The most distinctive feature of this site is a tryptophan on a target helix, a broad aromatic surface that several parts of the binder touch at once. The target is the phenazine biosynthesis protein PhzF from Actinomycetes, and the binder is a nanobody of 118 residues. Both sequences are numbered sequentially along the chain, not by an antibody scheme.

Target sequence: MRRSLRFSQVDVFAPHAWMGNPVAVVHDADELDDVTLAALARWTNLSETTFLLRPTTEEADYRLRIFTPAGELPFAGHPTLGSAHAWLAAGGTVKGDSIVQECGIGLVPVKPACYSPQ

Starting binder sequence: QVQLVESGGGLVQAGGSLRLSCVVSGSDLNGNIVGWYRQAPGKQRELVAAILTRGIELYVDSVKGRFTISKDNAKKTVYLQMNSLKPEDTADYFCNLQSIYRPSLNVWGQGTQVTVSS

The predicted pose of the binder on its target:
């Protein structure tokens, strides 16, 4: 009964090594409870840790929960970009013209230019 | 007081295997996230793998399928079985314990060096 999840660490814009701000993106995280999500965010000790989940509506490509070590955020731009990139790299298929993220503020379209390399 | 002692590092040829051990004293394994970081010289630390509550395993993309994390509650030991080792896996490997319920309980081991020669 061992389940394994994977995570990606995505560097979002870092003109200098000491200015890097990587985000950890945990894939297929639907079965993790809230206490575990918060503890993982503390464990990574990165600015943000995000969790990719199945969407609750057909309009979204995925659902995203975003945590800092201090708690959950309903939305943040940096983790949104990192999570969209990780989702595509893992084989995500966009339903429409752009990614639609479901998160704490509702449905958020993510423009292709925002998650493409360049 | 909680202490972590890593062992099992060493020099190995590419393609080879090593098993790291992290012995925990002063705490049980349950109720904690226990896992492994690594750090190569001149690089930022990188999350490798963790074992969560209910035995859920978390792996970074670069090691999934090659590394296996496990635990023995009776021996209070967490293992990292590293197979198909590559020179890129060369690093100091650190065990970490993070309490799920007590944010202030965050403990590191001293590290064990893994060197993979080509």
């Amino acid at each position: 009964m061992r389940r394994s999840l994977r995570f990606s660490q995505v560097d979002v814009f870092a003109p200098h090594a000491w200015m890097g701000n990587p985000v950890a993106v945990v894939h297929d995280a639907d079965e993790l409870d809230d206490v575990t999500l918060a503890a993982l965010a503390r464990w990574t000790n990165l600015s943000e840790t995000t969790f990719l989940l199945r969407p609750t509506t057909e309009e979204a490509d995925y659902r995203l929960r975003i945590f800092t070590p201090a708690g959950e955020l309903p939305f943040a731009g940096h983790p949104t970009l990192g999570s969209a990139h990780a989702w595509l790299a893992a084989g995500g298929t966009v339903k429409g013209d752009s990614i639609v993220q479901e998160c704490g503020i509702g449905l958020v379209p993510v423009k292709p230019a925002c998650y493409s390399p360049q | 007081q909680v202490q972590l002692v890593e062992s099992g590092g060493g020099l190995v040829q590419a393609g080879g295997s090593l098993r790291l051990s992290c012995v925990v004293s002063g705490s049980d394994l349950n109720g904690n996230i226990v896992g492994w970081y690594r750090q190569a010289p001149g690089k930022q630390r990188e999350l490798v793998a963790a074992i969560l509550t209910r035995g859920i395993e978390l792996y970074v993309d670069s090691v999934k399928g090659r590394f296996t994390i496990s635990k023995d509650n009776a021996k209070k030991t967490v293992y990292l079985q590293m197979n198909s080792l590559k020179p890129e896996d060369t690093a100091d490997y650190f065990c970490n314990l993070q309490s799920i319920y007590r944010p202030s309980l965050n403990v590191w081991g001293q590290g064990t060096q893994v060197t993979v020669s080509s």

The tryptophan is target W43. Around it lie target A39, L40, R42 and T44 on the same helix, and beside them a strand carrying target R3, S4, L5 and F7. In the starting model, the binder's CDR2 runs along that strand, pairing backbone to backbone, while CDR1, CDR3 and the framework residues Y37 and L47 meet the helix. Structures and outcomes alike are computed: models generate the interfaces, scoring them predicts the binding effects, and nothing here is measured.

Every substitution below is in the binder. Each variant is built on the current lead, which at first is the starting design.

## Variant 1: E57M/P103D

This variant swaps a CDR2 glutamate for methionine and a CDR3 proline for aspartate. It comes out level with the current lead in the prediction, so the lead stays. E57 forms a salt bridge with target R2 and pairs through its backbone with target R3 and L5. M57 loses the salt bridge but keeps the pairing, which may be why so little changes. P103 packs on target R42, a contact D103 does not hold, although neighboring R102 now reaches R42.

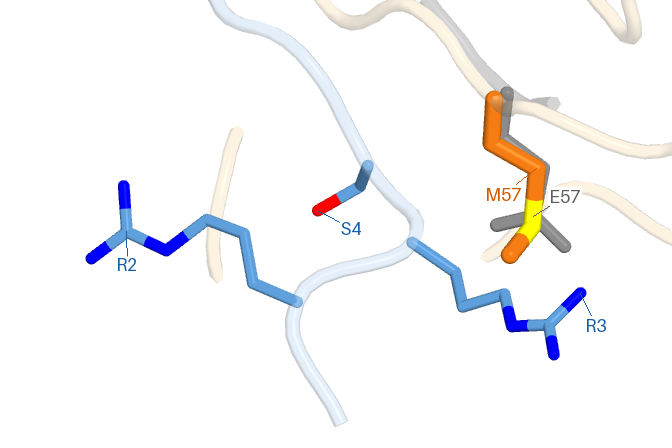
Close-up of E57M, with the old side chain in gray, the new one in orange and target residues R2, R3 and S4 in blue. Only one of the repeated predictions is pictured each time, with dashes for its possible hydrogen bonds; the description keeps to bonds found in a majority of the models.

## Variant 2: I56R/E57R/Y59S

Three CDR2 positions change together: two become arginine and a tyrosine becomes serine. The variant falls far behind in the prediction, and the lead is kept. In the lead, I56 sits against target L5 and L32, E57 bridges to target R2, and Y59 packs on target S4. The model finds no reliable placement for the variant, so its new contacts are unknown. A likely factor is charge: arginine at 57 would face the like charge of target R2, and arginine at 56 would meet an oily patch.

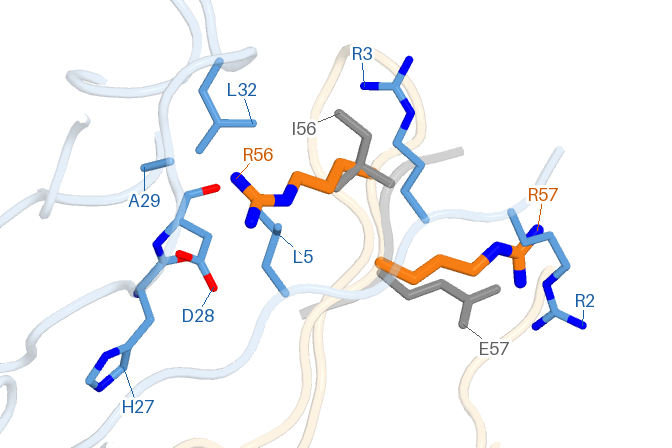
Close-up of I56R and E57R, with the variant laid onto the earlier design's pose and target residues R2, L5 and L32 among those drawn.

## Variant 3: A50E/E57S/N96Y

Here a small CDR2 alanine becomes glutamate, E57 becomes serine, and a CDR3 asparagine becomes tyrosine. In the prediction this comes out far behind, and the lead stands. A50 packs on target W43, and N96 hydrogen-bonds to the same residue. With no dependable pose for the variant, the cause remains open, but a larger, charged side chain at 50 probably suits the aromatic surface of W43 poorly.

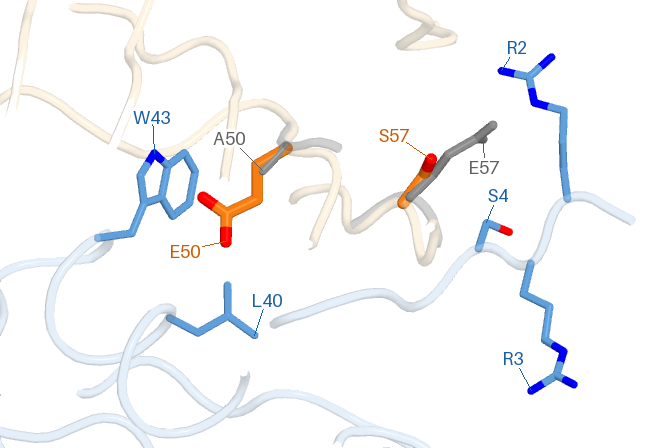
Close-up of E57S and A50E, with the variant laid onto the earlier design's pose and target residues R2, R3, S4, L40 and W43 drawn.

## Variant 4: G35E/L52F/S99G

This variant puts glutamate at a CDR1 glycine, phenylalanine at a CDR2 leucine and glycine at a CDR3 serine. It lands far behind the current lead in the prediction and is dropped. G35 lies at the edge of target W43, L52 packs on target L40, and the backbone of S99 hydrogen-bonds to target R42. The modelled pose is unreliable. Size is one plausible problem, since E35 and F52 are both bulkier than what they replace.

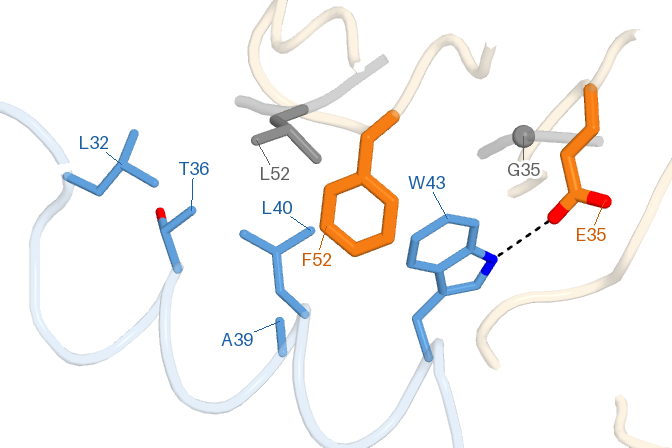
Close-up of L52F and G35E, with target residues L32, T36, A39, L40 and W43 drawn.

## Variant 5: R54Y/E57D

Arginine 54 becomes tyrosine, and E57 becomes aspartate, both in CDR2. The prediction puts the variant level with the lead, which does not change. D57 keeps the negative charge, the salt bridge to target R2 and the backbone pairing, so a similar outcome is unsurprising. Position 54 only grazes target D33 before and after. The S99 backbone bond to target R42 disappears, while G55 gains backbone pairing with target R3.

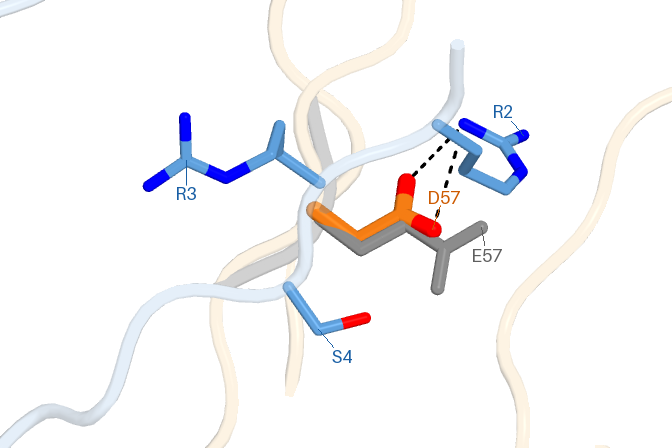
Close-up of E57D, with target residues R2, R3 and S4 drawn.

## Variant 6: G35L/L52F/I100T

Leucine replaces G35, phenylalanine replaces L52, and threonine replaces a CDR3 isoleucine. Far behind in the prediction, this variant leaves the lead untouched. I100 packs on target V35 and A39, and its backbone hydrogen-bonds to target R42. No trustworthy pose emerges for the variant. Threonine is smaller and more polar than isoleucine, so it probably covers those apolar residues less well, but the three substitutions cannot be separated.

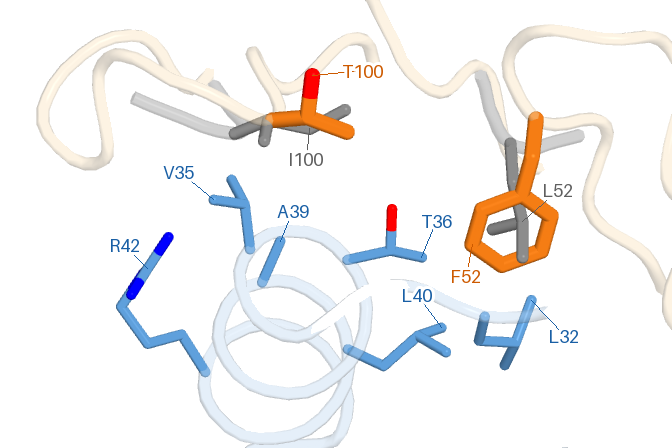
Close-up of I100T and L52F, with target residues L32, V35, T36, A39, L40 and R42 drawn.

## Variant 7: L52Y/P103L

This variant makes L52 a tyrosine and P103 a leucine. It too comes out far behind in the prediction, and the lead remains. L52 packs on target L40, and P103 on target R42. Without a settled pose, the new contacts cannot be read; the ring at 52 may simply be too large for the space leucine fills.

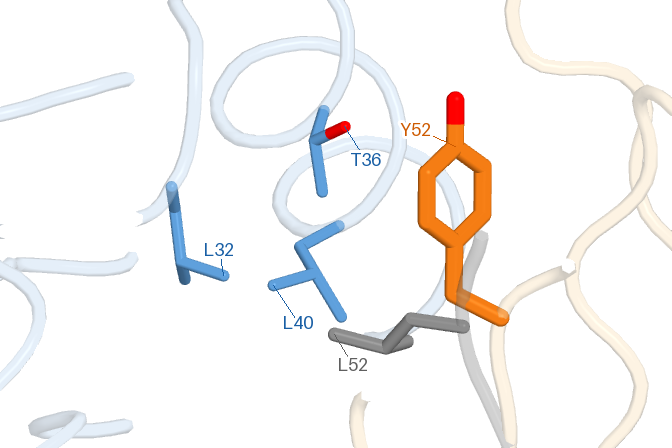
Close-up of L52Y, with the variant laid onto the earlier design's pose and target residues L32, T36 and L40 drawn.

## Variant 8: T53S/I56V/Y59V

Three CDR2 side chains shrink: threonine to serine, isoleucine to valine, tyrosine to valine. The variant comes out level in the prediction, so nothing is carried forward. V56 still packs on target L5 but no longer on L32. V59 gives up the backbone pairing with target L5 and F7, and S99 loses its bond to target R42. The apolar character kept at 56 may help offset this, though the contacts alone would suggest a weaker design.

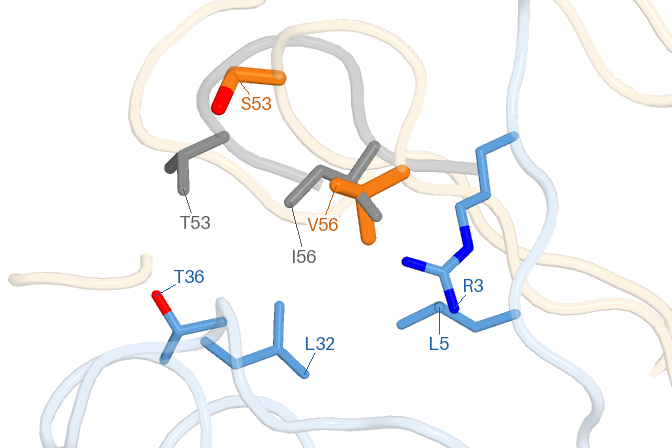
Close-up of I56V and T53S, with target residues R3, L5, L32 and T36 drawn.

## Variant 9: E57T/Q98V/S104D

E57 becomes threonine, and in CDR3 Q98 becomes valine and S104 aspartate. In the prediction it draws level with the current lead without replacing it. T57 gives up the salt bridge to target R2 but keeps the pairing with target R3 and L5. V98 packs on target R42 as well as W43, as an apolar side chain plausibly can. Position 104 touches nothing steadily in either design, and Y101 loses its packing on target V35.

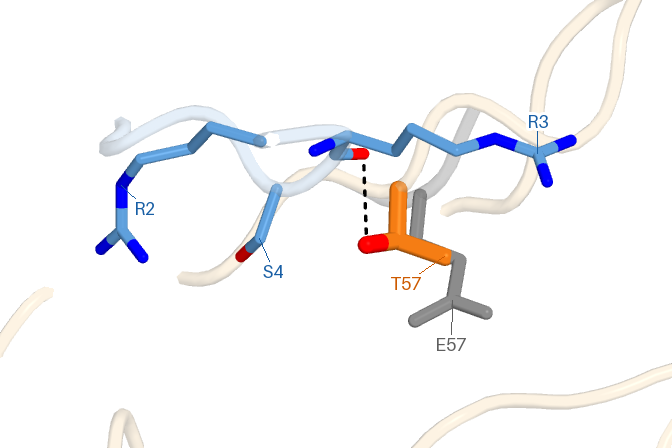
Close-up of E57T, with target residues R2, R3 and S4 drawn.

## Variant 10: N30D/E57T/I100K

This variant combines aspartate at CDR1 position 30, threonine at 57 and lysine at 100. It comes out ahead in the prediction and becomes the current lead. K100 keeps the packing on target V35 and A39 and the backbone bond to R42; lysine's long hydrocarbon portion probably stands in for isoleucine. T57 again loses the salt bridge and keeps the strand pairing. Position 30 has no steady target contact, and the gain cannot be assigned to any one substitution.

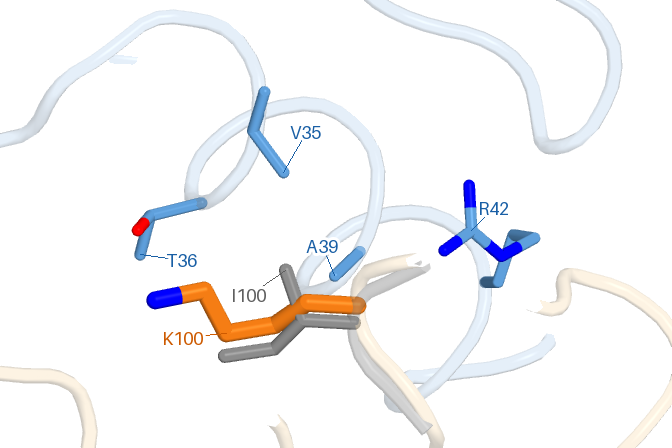
Close-up of I100K, with target residues V35, T36, A39 and R42 drawn.

## Variant 11: T57Y/Q98R

Built on the new lead, this variant places tyrosine at 57 and arginine at 98. The prediction calls it level, and the lead holds. Y57 packs on and hydrogen-bonds to target R2 while keeping the backbone pairing. R98 covers target R42 and W43, just as Q98 does. The S99 backbone bond to target R42 is lost, which may offset the new contacts.

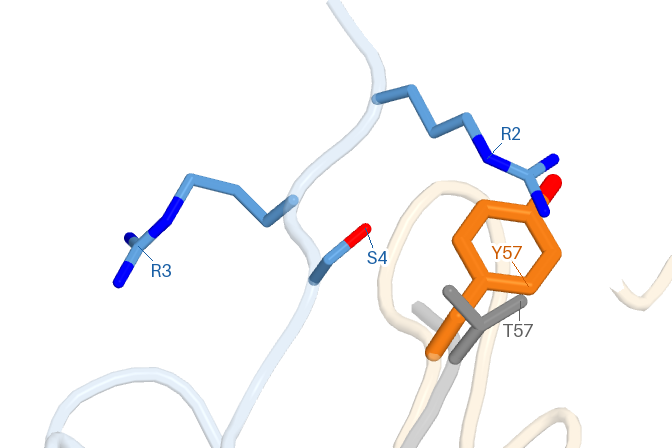
Close-up of T57Y, with target residues R2, R3 and S4 drawn.

## Variant 12: I56K/N96R

Two positively charged side chains enter, lysine at 56 and arginine at 96. The variant drops far behind in the prediction and is not kept. I56 packs on target L5 and L32, and N96 both packs on and hydrogen-bonds to target W43. The pose is not reliable, but a charge at 56 in place of an oily side chain is a likely liability.

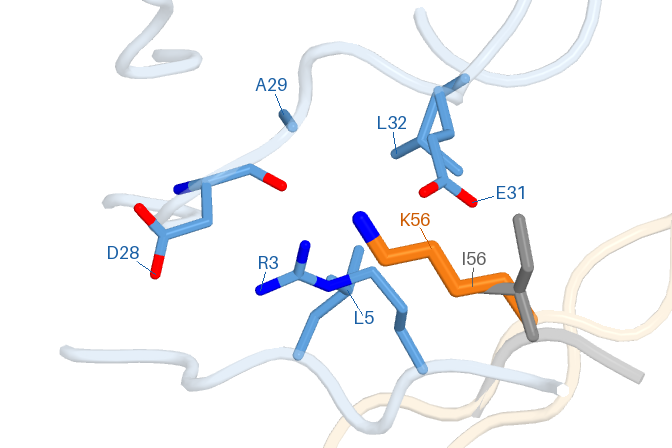
Close-up of I56K, with the variant laid onto the earlier design's pose and target residues L5, E31 and L32 among those drawn.

## Variant 13: I33T/L52F/P103F

CDR1 isoleucine 33 becomes threonine, while L52 and P103 both become phenylalanine. Predicted binding again comes out far behind, and the lead is unchanged. I33 packs on target A39, L40 and W43, an apolar trio that a more polar threonine probably serves less well. The variant has no dependable pose, and its three substitutions stay entangled.

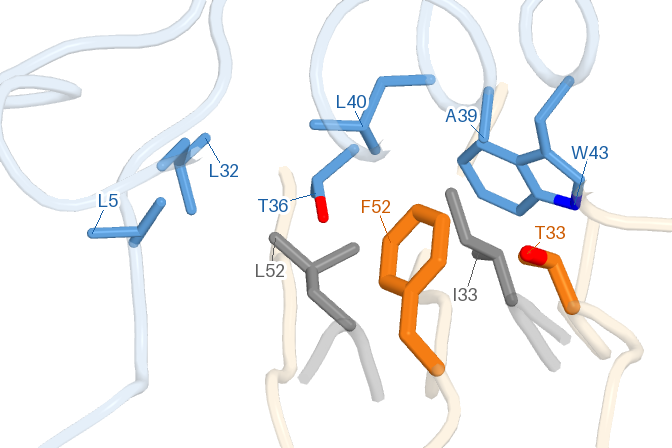
Close-up of L52F and I33T, with target residues L5, L32, T36, A39, L40 and W43 drawn.

## Variant 14: I33V/Q98V

Valine replaces both I33 and Q98. This variant comes out ahead in the prediction and is the new current lead. V33 still packs on target A39, L40 and W43, and V98 still covers target R42 and W43. Trading a polar side chain for an apolar one at 98 may suit W43, but the pair is not separated. Elsewhere, Y59 loses its backbone pairing with target L5 and F7.

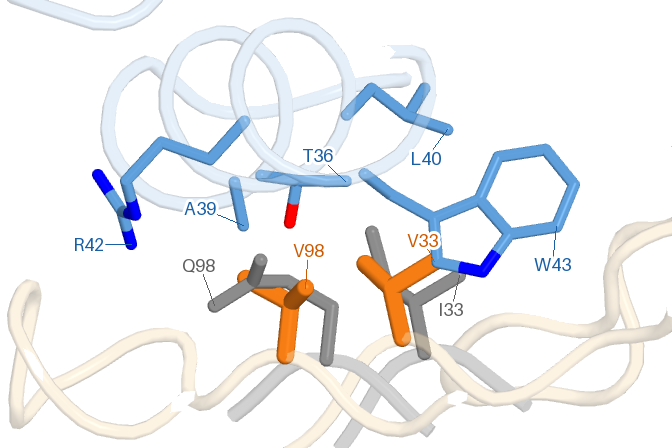
Close-up of I33V and Q98V, with target residues T36, A39, L40, R42 and W43 drawn.

## Variant 15: A50M/L58G/P103A

Methionine replaces A50, glycine replaces L58, and alanine replaces P103. The variant comes out behind in the prediction, and the lead stays. M50 gains packing on target F7 and L40 alongside W43, and A103 still packs on target R42. G58, however, loses the leucine's packing on target L5 and L40, a plausible cost of having no side chain.

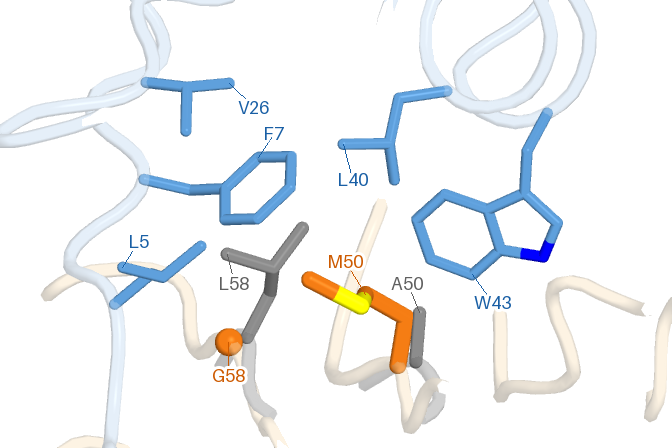
Close-up of A50M and L58G, with target residues L5, F7, V26, L40 and W43 drawn.

## Variant 16: D28T/V34I/T53D

Threonine goes in at 28, isoleucine at 34 and aspartate at 53. Ahead once more in the prediction, this variant takes over as the current lead. The contacts do not explain why: none of the three new side chains has a steady target contact, and N96 even loses its packing on target W43.

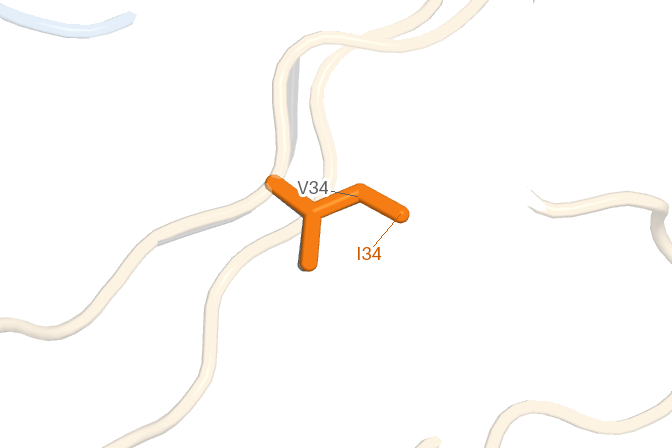
Close-up of V34I, with no target residue close enough to be drawn.

## Variant 17: I56M/T57A

Methionine replaces I56, and alanine replaces T57. The variant comes out behind in the prediction and is set aside. M56 regains target L32 while holding L5, and A57 keeps the backbone pairing with target R3 and L5. Yet neighboring L58 loses its packing on target L5, which may matter more.

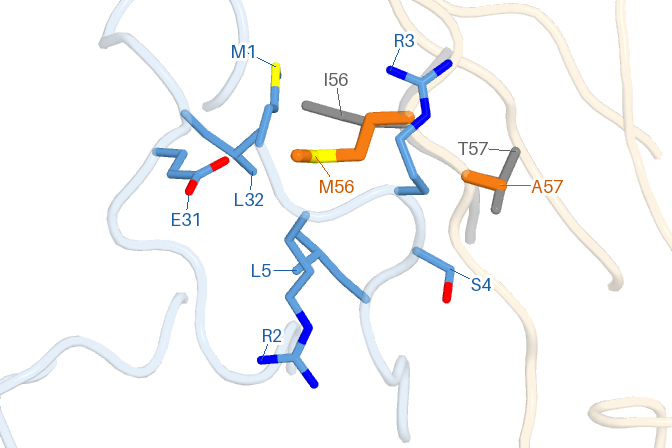
Close-up of I56M and T57A, with target residues R2, R3, L5 and L32 among those drawn.

## The best design

The best design overall is the lead set by D28T/V34I/T53D, which also carries N30D, I33V, E57T, Q98V and I100K. It comes out far ahead of the starting design in the prediction.

Final binder sequence: QVQLVESGGGLVQAGGSLRLSCVVSGSTLDGNVIGWYRQAPGKQRELVAAILDRGITLYVDSVKGRFTISKDNAKKTVYLQMNSLKPEDTADYFCNLVSKYRPSLNVWGQGTQVTVSS

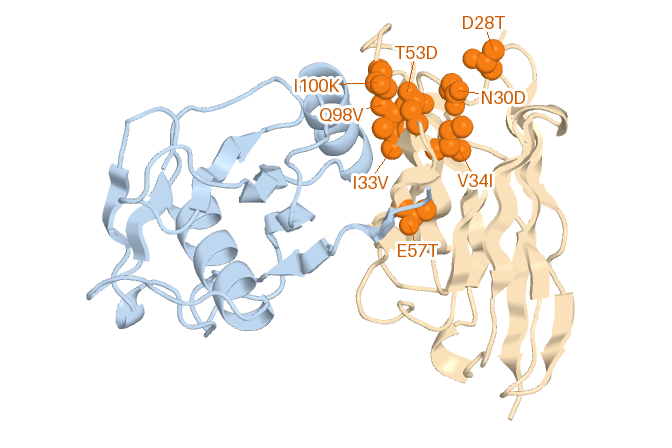
The whole final complex, with the target in pale blue, the binder in pale orange and the side chains that differ from the start as orange spheres.

## What this target wants from a binder

The predictions favor an apolar surface against the target helix. Position 33 wants a branched apolar side chain such as valine or isoleucine, facing target A39, L40 and W43. Position 52 is best left as leucine: phenylalanine and tyrosine there always come out far behind, though never tested alone. Position 98 is more forgiving, and valine sits in the best design. At 100, lysine serves well, reaching target V35 and A39, while threonine appears only in a variant that fares badly.

Along the target strand, position 56 favors isoleucine, with valine tolerated in company; arginine and lysine both accompany large predicted losses. L58 is worth keeping for its apolar contacts. At 57, the backbone pairing with target R3 and L5 seems to matter more than the salt bridge to target R2, since methionine and threonine both lose the bridge without a predicted penalty. Pairing alone is no guarantee, as the alanine variant shows.

What to avoid, then, is charge against the oily patches and added bulk at 35 or 52. Most of these variants change several residues at once, so each lesson is a lead for single-substitution tests, not a settled rule.